The target is an HNH endonuclease from Streptomyces, a member of a family of enzymes that cut DNA; the sequence shown may be one domain of it. Every structure and every outcome described here is computed, and nothing has been measured.

The target's sequence is MSSGTMRSLKKRVTARDNDTCYVCGRERQEDETFDLEHITPISQGGSARDLDNLGLICAEDHLIKSKAEAAQANRSRARRSRRPEG

The binder is a minibinder of 91 residues, and its starting sequence is MKEKVLEEISEAIISVLEKKGVSVFMVSVPMQLSKDRFRFVAFGIKEDTDKLVTLNIVVNLKNPDVVKKVRDRVEKALEEGNYNQDTIYIN

Folding the sequences together gives this model.
């Protein structure tokens, strides 16, 4: 997906959502950035183009989501890593 | 009115997730997408598999049976393993 397409999608989602985080509903302040994010990740079957699968997310909620994903991935990797050289 | 139904939808989503063994760690506020369309998002972890669960649900509040339909559709998706798929629409 091109950079121009992502900028266009972010503008549309920002206007639709009134520059708010889709998780907590707070408005973005001038000194911070909200990321455009696929709510269901494409790697898990989420649509890349459906605006209903896109939202702005604040740094705090993004961190919560990322931490949960990392913790789950760590457990999955530990299961695979239980095939040691010995 | 709308606020009460929106709260009931959110509670229904969380209730079904917990009933089906999903540990919910984040739930969105209802987000208005258009006049009658609202989006609800919930994130959880399936306790028995440690798999991530994302539910992205868009409802039309004009549907007079929307709370029941949300509950039924979420329960069906969890039973069939169809979570983390494209947006669920309750029109």
């Amino acid at each position: 997906m091109s950079s121009g397409t992502m900028r266009s999608l972010k503008k549309r989602v920002t206007a639709r959502d009134n520059d708010t985080c889709y998780v907590c509903g707070r408005e973005r302040q001038e000194d911070e950035t909200f990321d455009l994010e696929h709510i269901t990740p494409i790697s898990q079957g989420g649509s890349a183009r459906d605006l209903d699968n896109l939202g702005l997310i604040c740094a705090e909620d993004h961190l919560i989501k990322s931490k949960a994903e990392a913790a789950q991935a760590n457990r999955s990797r530990a299961r695979r890593s239980r095939r040691p050289e010995g | 009115m709308k606020e009460k139904v929106l709260e009931e939808i959110s509670e229904a989503i969380i209730s079904v997730l917990e009933k089906k063994g999903v540990s919910v760690f984040m739930v969105s506020v209802p987000m208005q997408l258009s006049k009658d369309r609202f989006r609800f998002v919930a994130f959880g972890i399936k306790e028995d598999t440690d798999k991530l669960v994302t539910l992205n649900i868009v409802v039309n509040l004009k549907n007079p049976d929307v709370v029941k339909k949300v509950r039924d559709r979420v329960e069906k998706a969890l039973e069939e393993g169809n979570y983390n798929q494209d947006t669920i629409y309750i029109n």

In the starting model, the binder lays its strands and nearby loops against a patch built from target helices and loops. On strand 1, the binder's Phe25 and Met26 rest against a target helix, touching Ala68, Ile64 and Lys65. Beside them, the loop residue Val29 pairs backbone to backbone with the target's Val23. In the middle, the binder's Arg37 and Arg39 reach the target's Asp52 and Asp17, while Val41 and Phe43 cover Tyr22. On strand 4, Asp50 faces the target's Arg75 and Arg79, and Asn56 holds the backbone of Asp52. Near the binder's end, Asn84 and Asp86 lie along the target loop from Gln44 to Ser47, and Tyr89 bonds to Asp50 and Asp52.

Each trial changes two residues of the running best. If the result ranks higher, both mutations are carried forward; otherwise the running best stays as it was.

What should we expect from tryptophan in place of Val29, in the loop after strand 1, together with isoleucine in place of Val41 on strand 3? The pair is predicted to weaken binding greatly, so neither mutation is kept. The contacts look almost intact: Trp29 keeps the backbone pairing with the target's Val23 and the contact with Cys24, and adds Gly25, while Ile41 still covers Tyr22 and Ile39. One possible reason is that tryptophan is simply too bulky for this spot, but the contacts don't prove it.

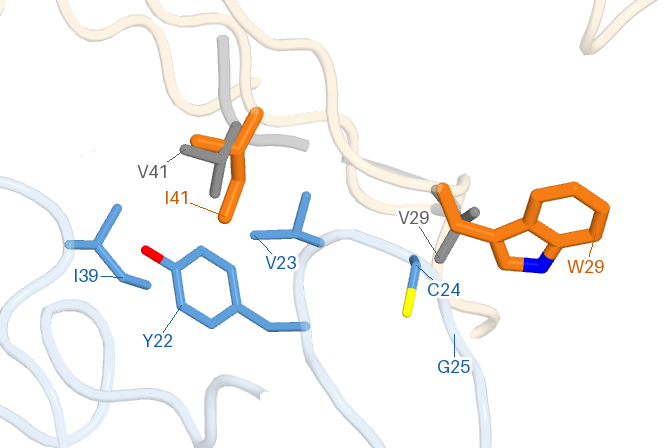
With old side chains in gray, new ones in orange and the target's residues in blue, this close-up shows tryptophan in place of Val29 and isoleucine in place of Val41 near Tyr22, Val23, Cys24, Gly25 and Ile39. The close-ups each come from a single predicted structure, whose polar contacts are dashed; some don't hold up in repeat predictions, and the text doesn't count them.

How does the design respond to tyrosine in place of Phe25 on strand 1, with isoleucine in place of Thr54 on strand 4? It ranks higher, by a plain margin, and becomes the running best with both mutations. Tyr25 still lies on the target's Ala68, and Ile54 still touches Ile39 and Thr40; elsewhere, the binder's Met31 gains contact with Asp17. Isoleucine is greasier than threonine, which probably suits a neighbor like Ile39, though the trial can't divide the credit between the two mutations.

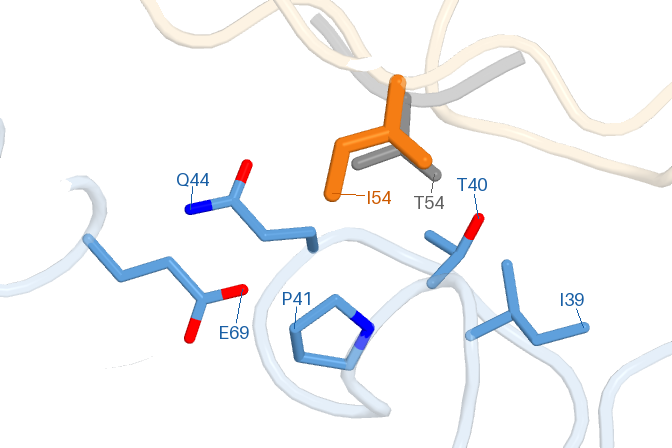
The close-up shows isoleucine in place of Thr54, with the target's Ile39, Thr40, Pro41, Gln44 and Glu69.

Would leucine in place of Met26 on strand 1 and threonine in place of Val29 in the neighboring loop be an improvement? The combination is predicted to weaken binding greatly, and the running best stands. Leu26 keeps the target's Val23 and Ile64 but loses Lys65, which the longer methionine had reached. Thr29 keeps both the backbone pairing with Val23 and the contact with Cys24. Perhaps threonine's polar hydroxyl is less welcome than valine's plain hydrocarbon surface, but the contacts at position 29 don't show a loss.

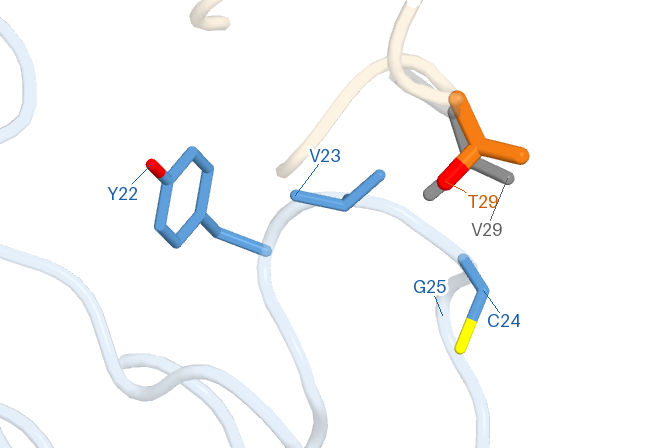
The close-up shows threonine in place of Val29, with the target's Tyr22, Val23, Cys24 and Gly25.

Can lysine stand in place of Arg39 on strand 3, when proline also takes the place of Gln85 in the loop before strand 5? This is expected to hurt binding badly, and both mutations are dropped. In the running best, the side chain of Arg39 bonds to the backbone of the target's Asp52 and Leu54 and lies against Ile39, despite having the like-charged Arg16 nearby. Gln85 only grazes Gln44, Gly45 and Gly46. The new model is too uncertain for its contacts to be read. Lysine keeps the positive charge but has fewer groups for hydrogen bonding, which may matter here.

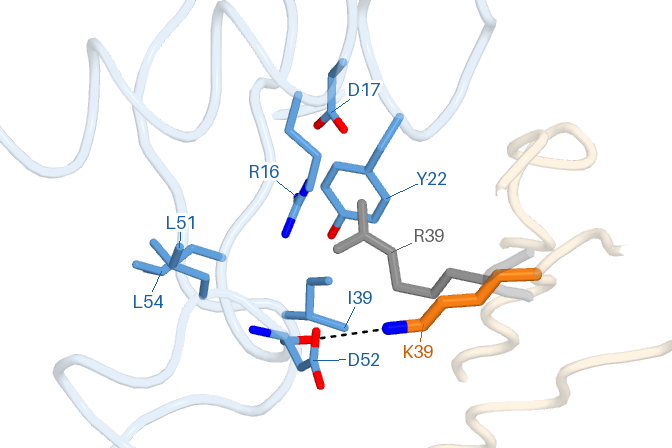
The close-up shows lysine in place of Arg39, with the target's Arg16, Asp17, Tyr22, Ile39, Leu51, Asp52 and Leu54.

What if the charges are reversed at two places away from the interface, with lysine in place of Asp65 in a loop and glutamate in place of Lys69 on helix 2? The design ranks lower, plainly though not drastically, and the running best is unchanged. Neither position has a steady contact with the target before or after. The one change seen is a gain, as the binder's Tyr89 now packs against Asp52. The contacts therefore don't explain the result.

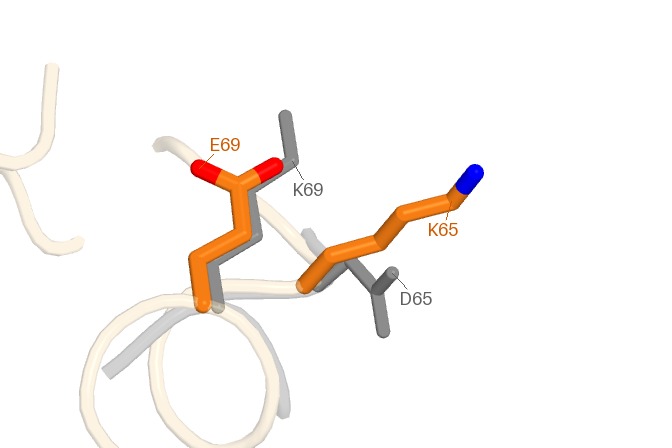
The close-up shows lysine in place of Asp65 and glutamate in place of Lys69, with no target residue close enough to be drawn.

What follows from serine in place of Asp50 on strand 4 and phenylalanine in place of Tyr89 on strand 5? Binding is predicted to weaken greatly, so both original residues stay. Asp50 had formed salt bridges with the target's Arg75 and Arg79; Ser50 keeps only its backbone hydrogen bond to Gln72. Tyr89 had bonded to Asp52, and Phe89 just brushes it. The binder's Arg37 also loses its salt bridge with Asp52. The likely reason is lost polarity: serine has no charge to offer the arginines, and phenylalanine has no hydroxyl.

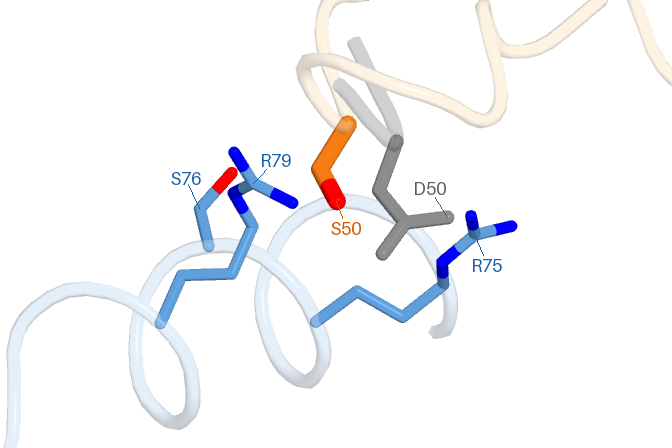
The close-up shows serine in place of Asp50, with the target's Arg75, Ser76 and Arg79.

How does strand 2 fare with lysine in place of both Met31 and Leu33? The double mutation ranks far lower, and the running best keeps its methionine and leucine. Met31 had covered the target's Asp17 and Tyr22, and Leu33 had rested on Arg16. In the new model the whole binder shifts: Lys31 pairs through its backbone with Cys24, Lys33 hardly meets Glu27, and Val29 loses its pairing with Val23. Placing two positive charges where greasy side chains had sat, close to the positive Arg16, is a plausible cause.

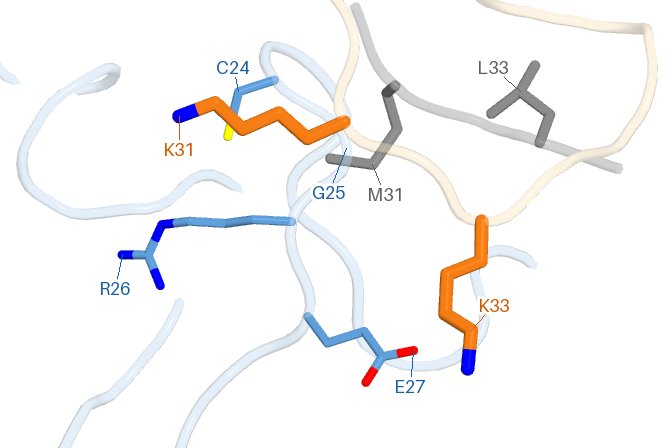
The close-up shows lysine in place of Met31 and of Leu33, the old binder laid onto the new pose, with the target's Cys24, Gly25, Arg26 and Glu27.

Does glutamate in place of Lys51 on strand 4, paired with glutamate in place of Asp72 on helix 2, change much? It is predicted to weaken binding to a plain degree, and neither mutation is carried forward. Position 51 makes only a glancing contact with the target's Gln72 either way, and position 72 of the binder makes no steady contact at all. The binder's Asp86 does end up near the like-charged Asp50 of the target, but this is a thin clue, and the contacts leave the result largely unexplained.

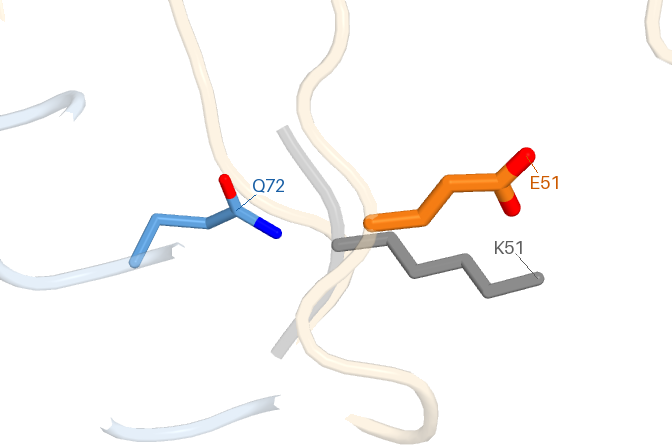
The close-up shows glutamate in place of Lys51, with the target's Gln72.

Arg39 on strand 3 comes up again: what does lysine do in its place when serine also replaces Met31 on strand 2? The design ranks far lower, and the running best remains. The contacts at stake are Met31 with the target's Asp17 and Tyr22, and Arg39 with Ile39 and the backbone of Asp52 and Leu54. No reliable pose comes out, so their fate is unknown. Serine is smaller and more polar than methionine, so it probably covers Tyr22 less well. Lysine at 39 has now done badly with two different partners, which raises suspicion without isolating it.

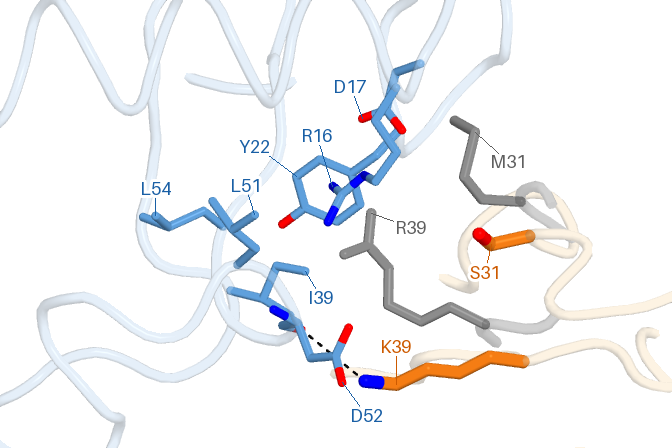
The close-up shows lysine in place of Arg39 and serine in place of Met31, with the target's Arg16, Asp17, Tyr22, Ile39, Leu51, Asp52 and Leu54.

On strand 4, what is the effect of valine in place of Leu52 and aspartate in place of Asn56? Together they are expected to hurt binding severely, and both are rejected. Leu52 had lain against the target's Gln72, while the side chain of Asn56 had bonded to the backbone of Asp52 and touched Ile39. The new pose can't be trusted, so no replacement contacts can be described. A likely problem is charge, since Asp56 would bring a negative group close to the target's own Asp52.

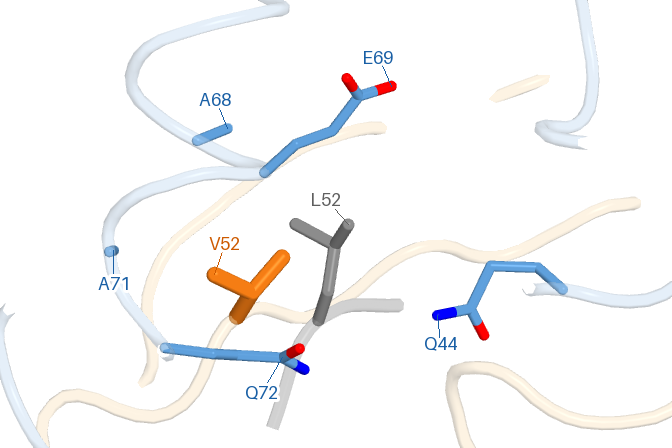
The close-up shows valine in place of Leu52, with the target's Gln44, Ala68, Glu69, Ala71 and Gln72.

Is there anything to gain from glutamine in place of Phe43 on strand 3 and leucine in place of Ile54 on strand 4? The prediction hardly moves; the design ranks about level, and the running best is kept. Phe43 had covered the target's Tyr22 and Lys65, and Gln43 merely skims Lys65. Leu54 holds the same neighbors as isoleucine did, Ile39 and Thr40. Elsewhere, Tyr25 gains Ile64 and the backbone of Leu52 bonds to Gln72. These gains may offset the lost aromatic contact.

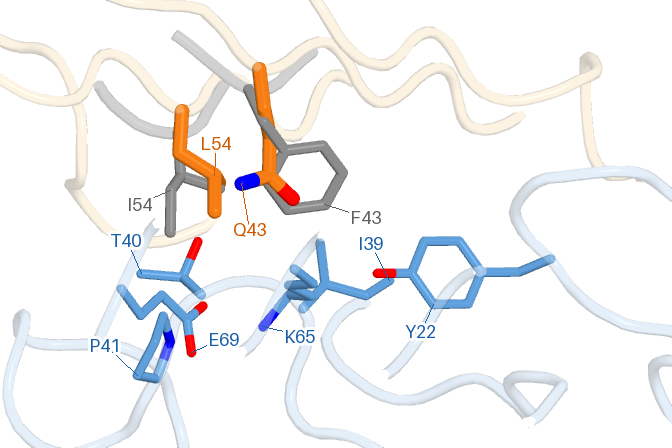
The close-up shows leucine in place of Ile54 and glutamine in place of Phe43, with the target's Tyr22, Ile39, Thr40, Pro41, Lys65 and Glu69.

What becomes of the design with proline in place of Asn56 on strand 4 and alanine in place of Asn82 in the loop before strand 5? It is predicted to bind far more weakly, and the running best holds. Pro56 still touches the target's Ile39, but the side-chain bond to the backbone of Asp52 is gone. Position 82 has no steady contact in either version. The missing bond is the natural suspect, because proline's side chain has no polar group to replace asparagine's amide.

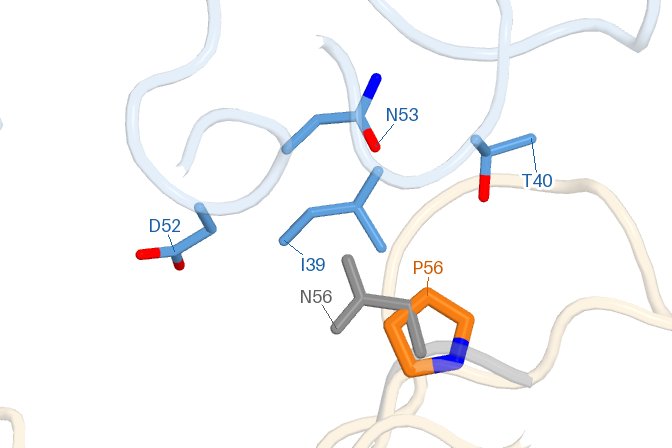
The close-up shows proline in place of Asn56, with the target's Ile39, Thr40, Asp52 and Asn53.

Suppose glutamine takes the place of Leu33 on strand 2 and aspartate the place of Tyr89 on strand 5; where does the design rank? Far lower, so both mutations are set aside. Leu33 had rested on the target's Arg16 and Tyr89 had bonded to Asp52, but neither replacement makes a steady contact. Arg37 loses its salt bridge with Asp52, and Arg39 loses Ile39 and the backbone of Leu54. Asp89 would also put a negative charge near the target's acidic Asp50 and Asp52, a probable source of repulsion.

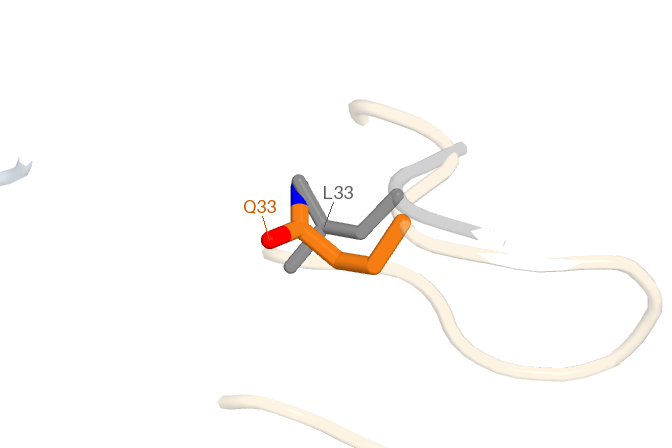
The close-up shows glutamine in place of Leu33, the old binder laid onto the new pose, with no target residue close enough to be drawn.

What is the outcome of lysine in place of Asp48 and histidine in place of Gln85, both in loops? Binding is predicted to weaken greatly, and the running best stays. The backbone of Asp48 had bonded to the target's Arg79; Lys48 only grazes that residue. His85 still brushes Gln44 and Gly45, much as glutamine did. Swapping a negative charge for a positive one beside an arginine probably counts against the design.

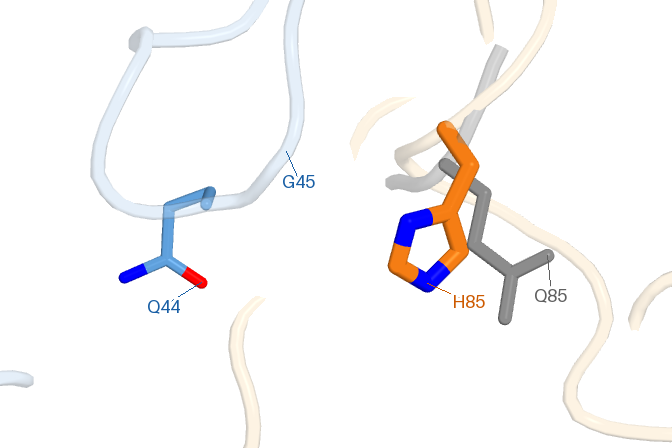
The close-up shows histidine in place of Gln85, with the target's Gln44 and Gly45.

How well does the design take leucine in place of Ser28, in the loop after strand 1, along with alanine in place of Asn84, in the loop before strand 5? Poorly: it ranks far lower, and neither mutation is adopted. Ser28 had sat against the target's Tyr22 and Val23, and Asn84 had lightly touched Thr40, Gln44, Gly45 and Gly46. The new pose is too unsure to interpret. Leucine is much larger than serine and may not fit, but alanine's share of the blame can't be separated.

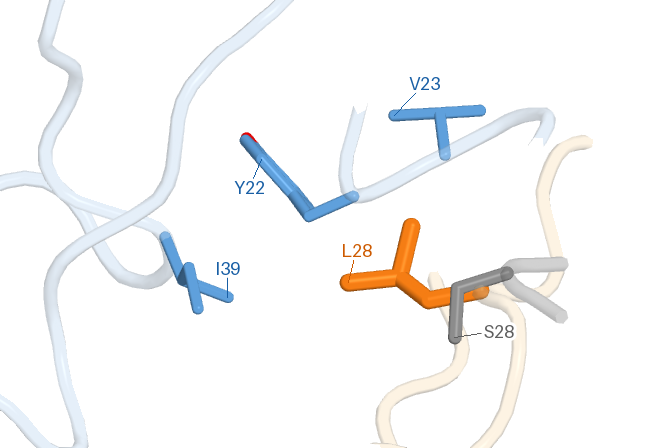
The close-up shows leucine in place of Ser28, with the target's Tyr22, Val23 and Ile39.

What do the predictions make of valine in place of Asn84, in that same loop, with glutamate in place of Lys76 on helix 2? The pair is expected to help, by a plain margin, and it joins the running best. Val84 now packs against the target's Gln44, where asparagine had made only light contacts. Position 76 touches nothing on the target before or after. Met26 gains Asp61, and the side chain of Asp86 bonds to the backbone of Ser47. Valine's greasy surface may settle better on this loop, though the part played by Glu76 is unknown.

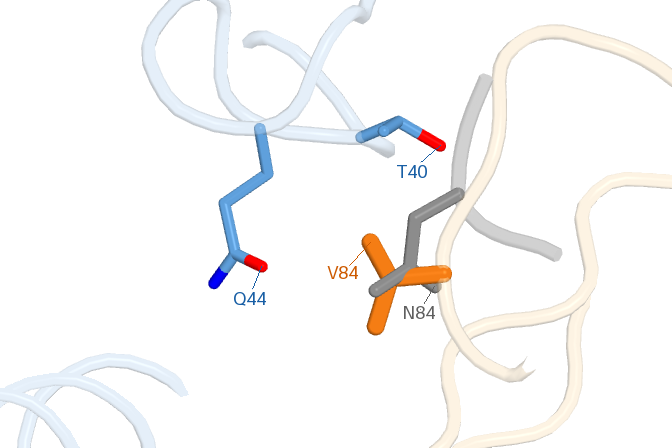
The close-up shows valine in place of Asn84, with the target's Thr40 and Gln44.

And what happens with asparagine in place of Val84 and glycine in place of Asp86, two positions in the loop before strand 5? The design ranks plainly lower, so valine and aspartate remain. Asn84 trades its packing on the target's Gln44 for a hydrogen bond to it. Gly86 has no side chain with which to bond to the backbone of Ser47, and it only skims Thr40, Gly45 and Gly46. Met26 also loses Asp61, and the backbone of Gln85 loses its bond to Thr40. The loss of aspartate's polar group is a reasonable explanation, but both mutations may contribute.

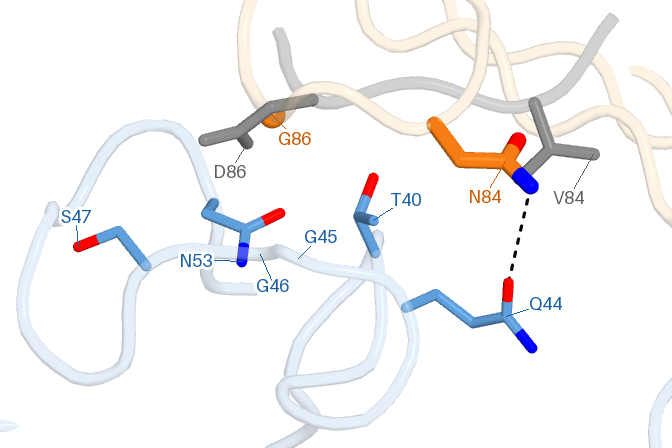
The close-up shows glycine in place of Asp86 and asparagine in place of Val84, with the target's Thr40, Gln44, Gly45, Gly46, Ser47 and Asn53.

The best design overall therefore carries Tyr25, Ile54, Glu76 and Val84, and it is predicted to bind far more strongly than the starting design. Its sequence is MKEKVLEEISEAIISVLEKKGVSVYMVSVPMQLSKDRFRFVAFGIKEDTDKLVILNIVVNLKNPDVVKKVRDRVEEALEEGNYVQDTIYIN

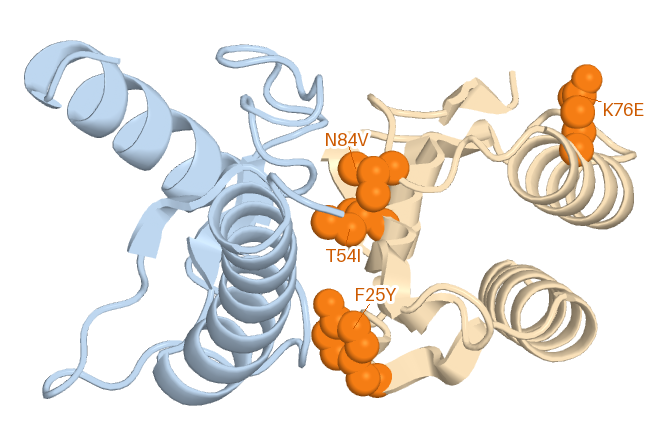
The whole final complex is shown with the target in pale blue, the binder in pale orange and the side chains that differ from the start as orange spheres.

What, then, does this target want from a binder? Because mutations came in pairs, these lessons are what the predictions favor, not proof about single residues.

Around the target's Tyr22 and Arg16, they favor greasy side chains at Met31 and Leu33; every polar or charged replacement tried there ranks far lower. Nearby, Val29 seems best left alone, since both a bulkier and a more polar residue do badly, even with its contacts kept.

Around Asp52, they favor side chains that can hydrogen bond without adding negative charge: Arg39, Asn56 and Tyr89. Lysine at 39, aspartate or proline at 56, and phenylalanine or aspartate at 89 all appear in trials that rank far lower. Facing the target's Arg75 and Arg79, acidic residues at 50 and 48 look preferable to a neutral or positive one.

Along the loop from Gln44 to Ser47, the favored pattern is a small greasy residue at 84 and an aspartate at 86. Beside Ile39, isoleucine at 54 suits the site, and leucine may serve as well. Position 43 may tolerate more variety than its large aromatic contact suggests.

The main things to avoid are positive charge beside the target's arginines, negative charge beside its aspartates, and excess bulk in the loop at 28 and 29. Residues far from the interface deserve care too, because changes at 65 and 69 rank lower without any contact to explain why.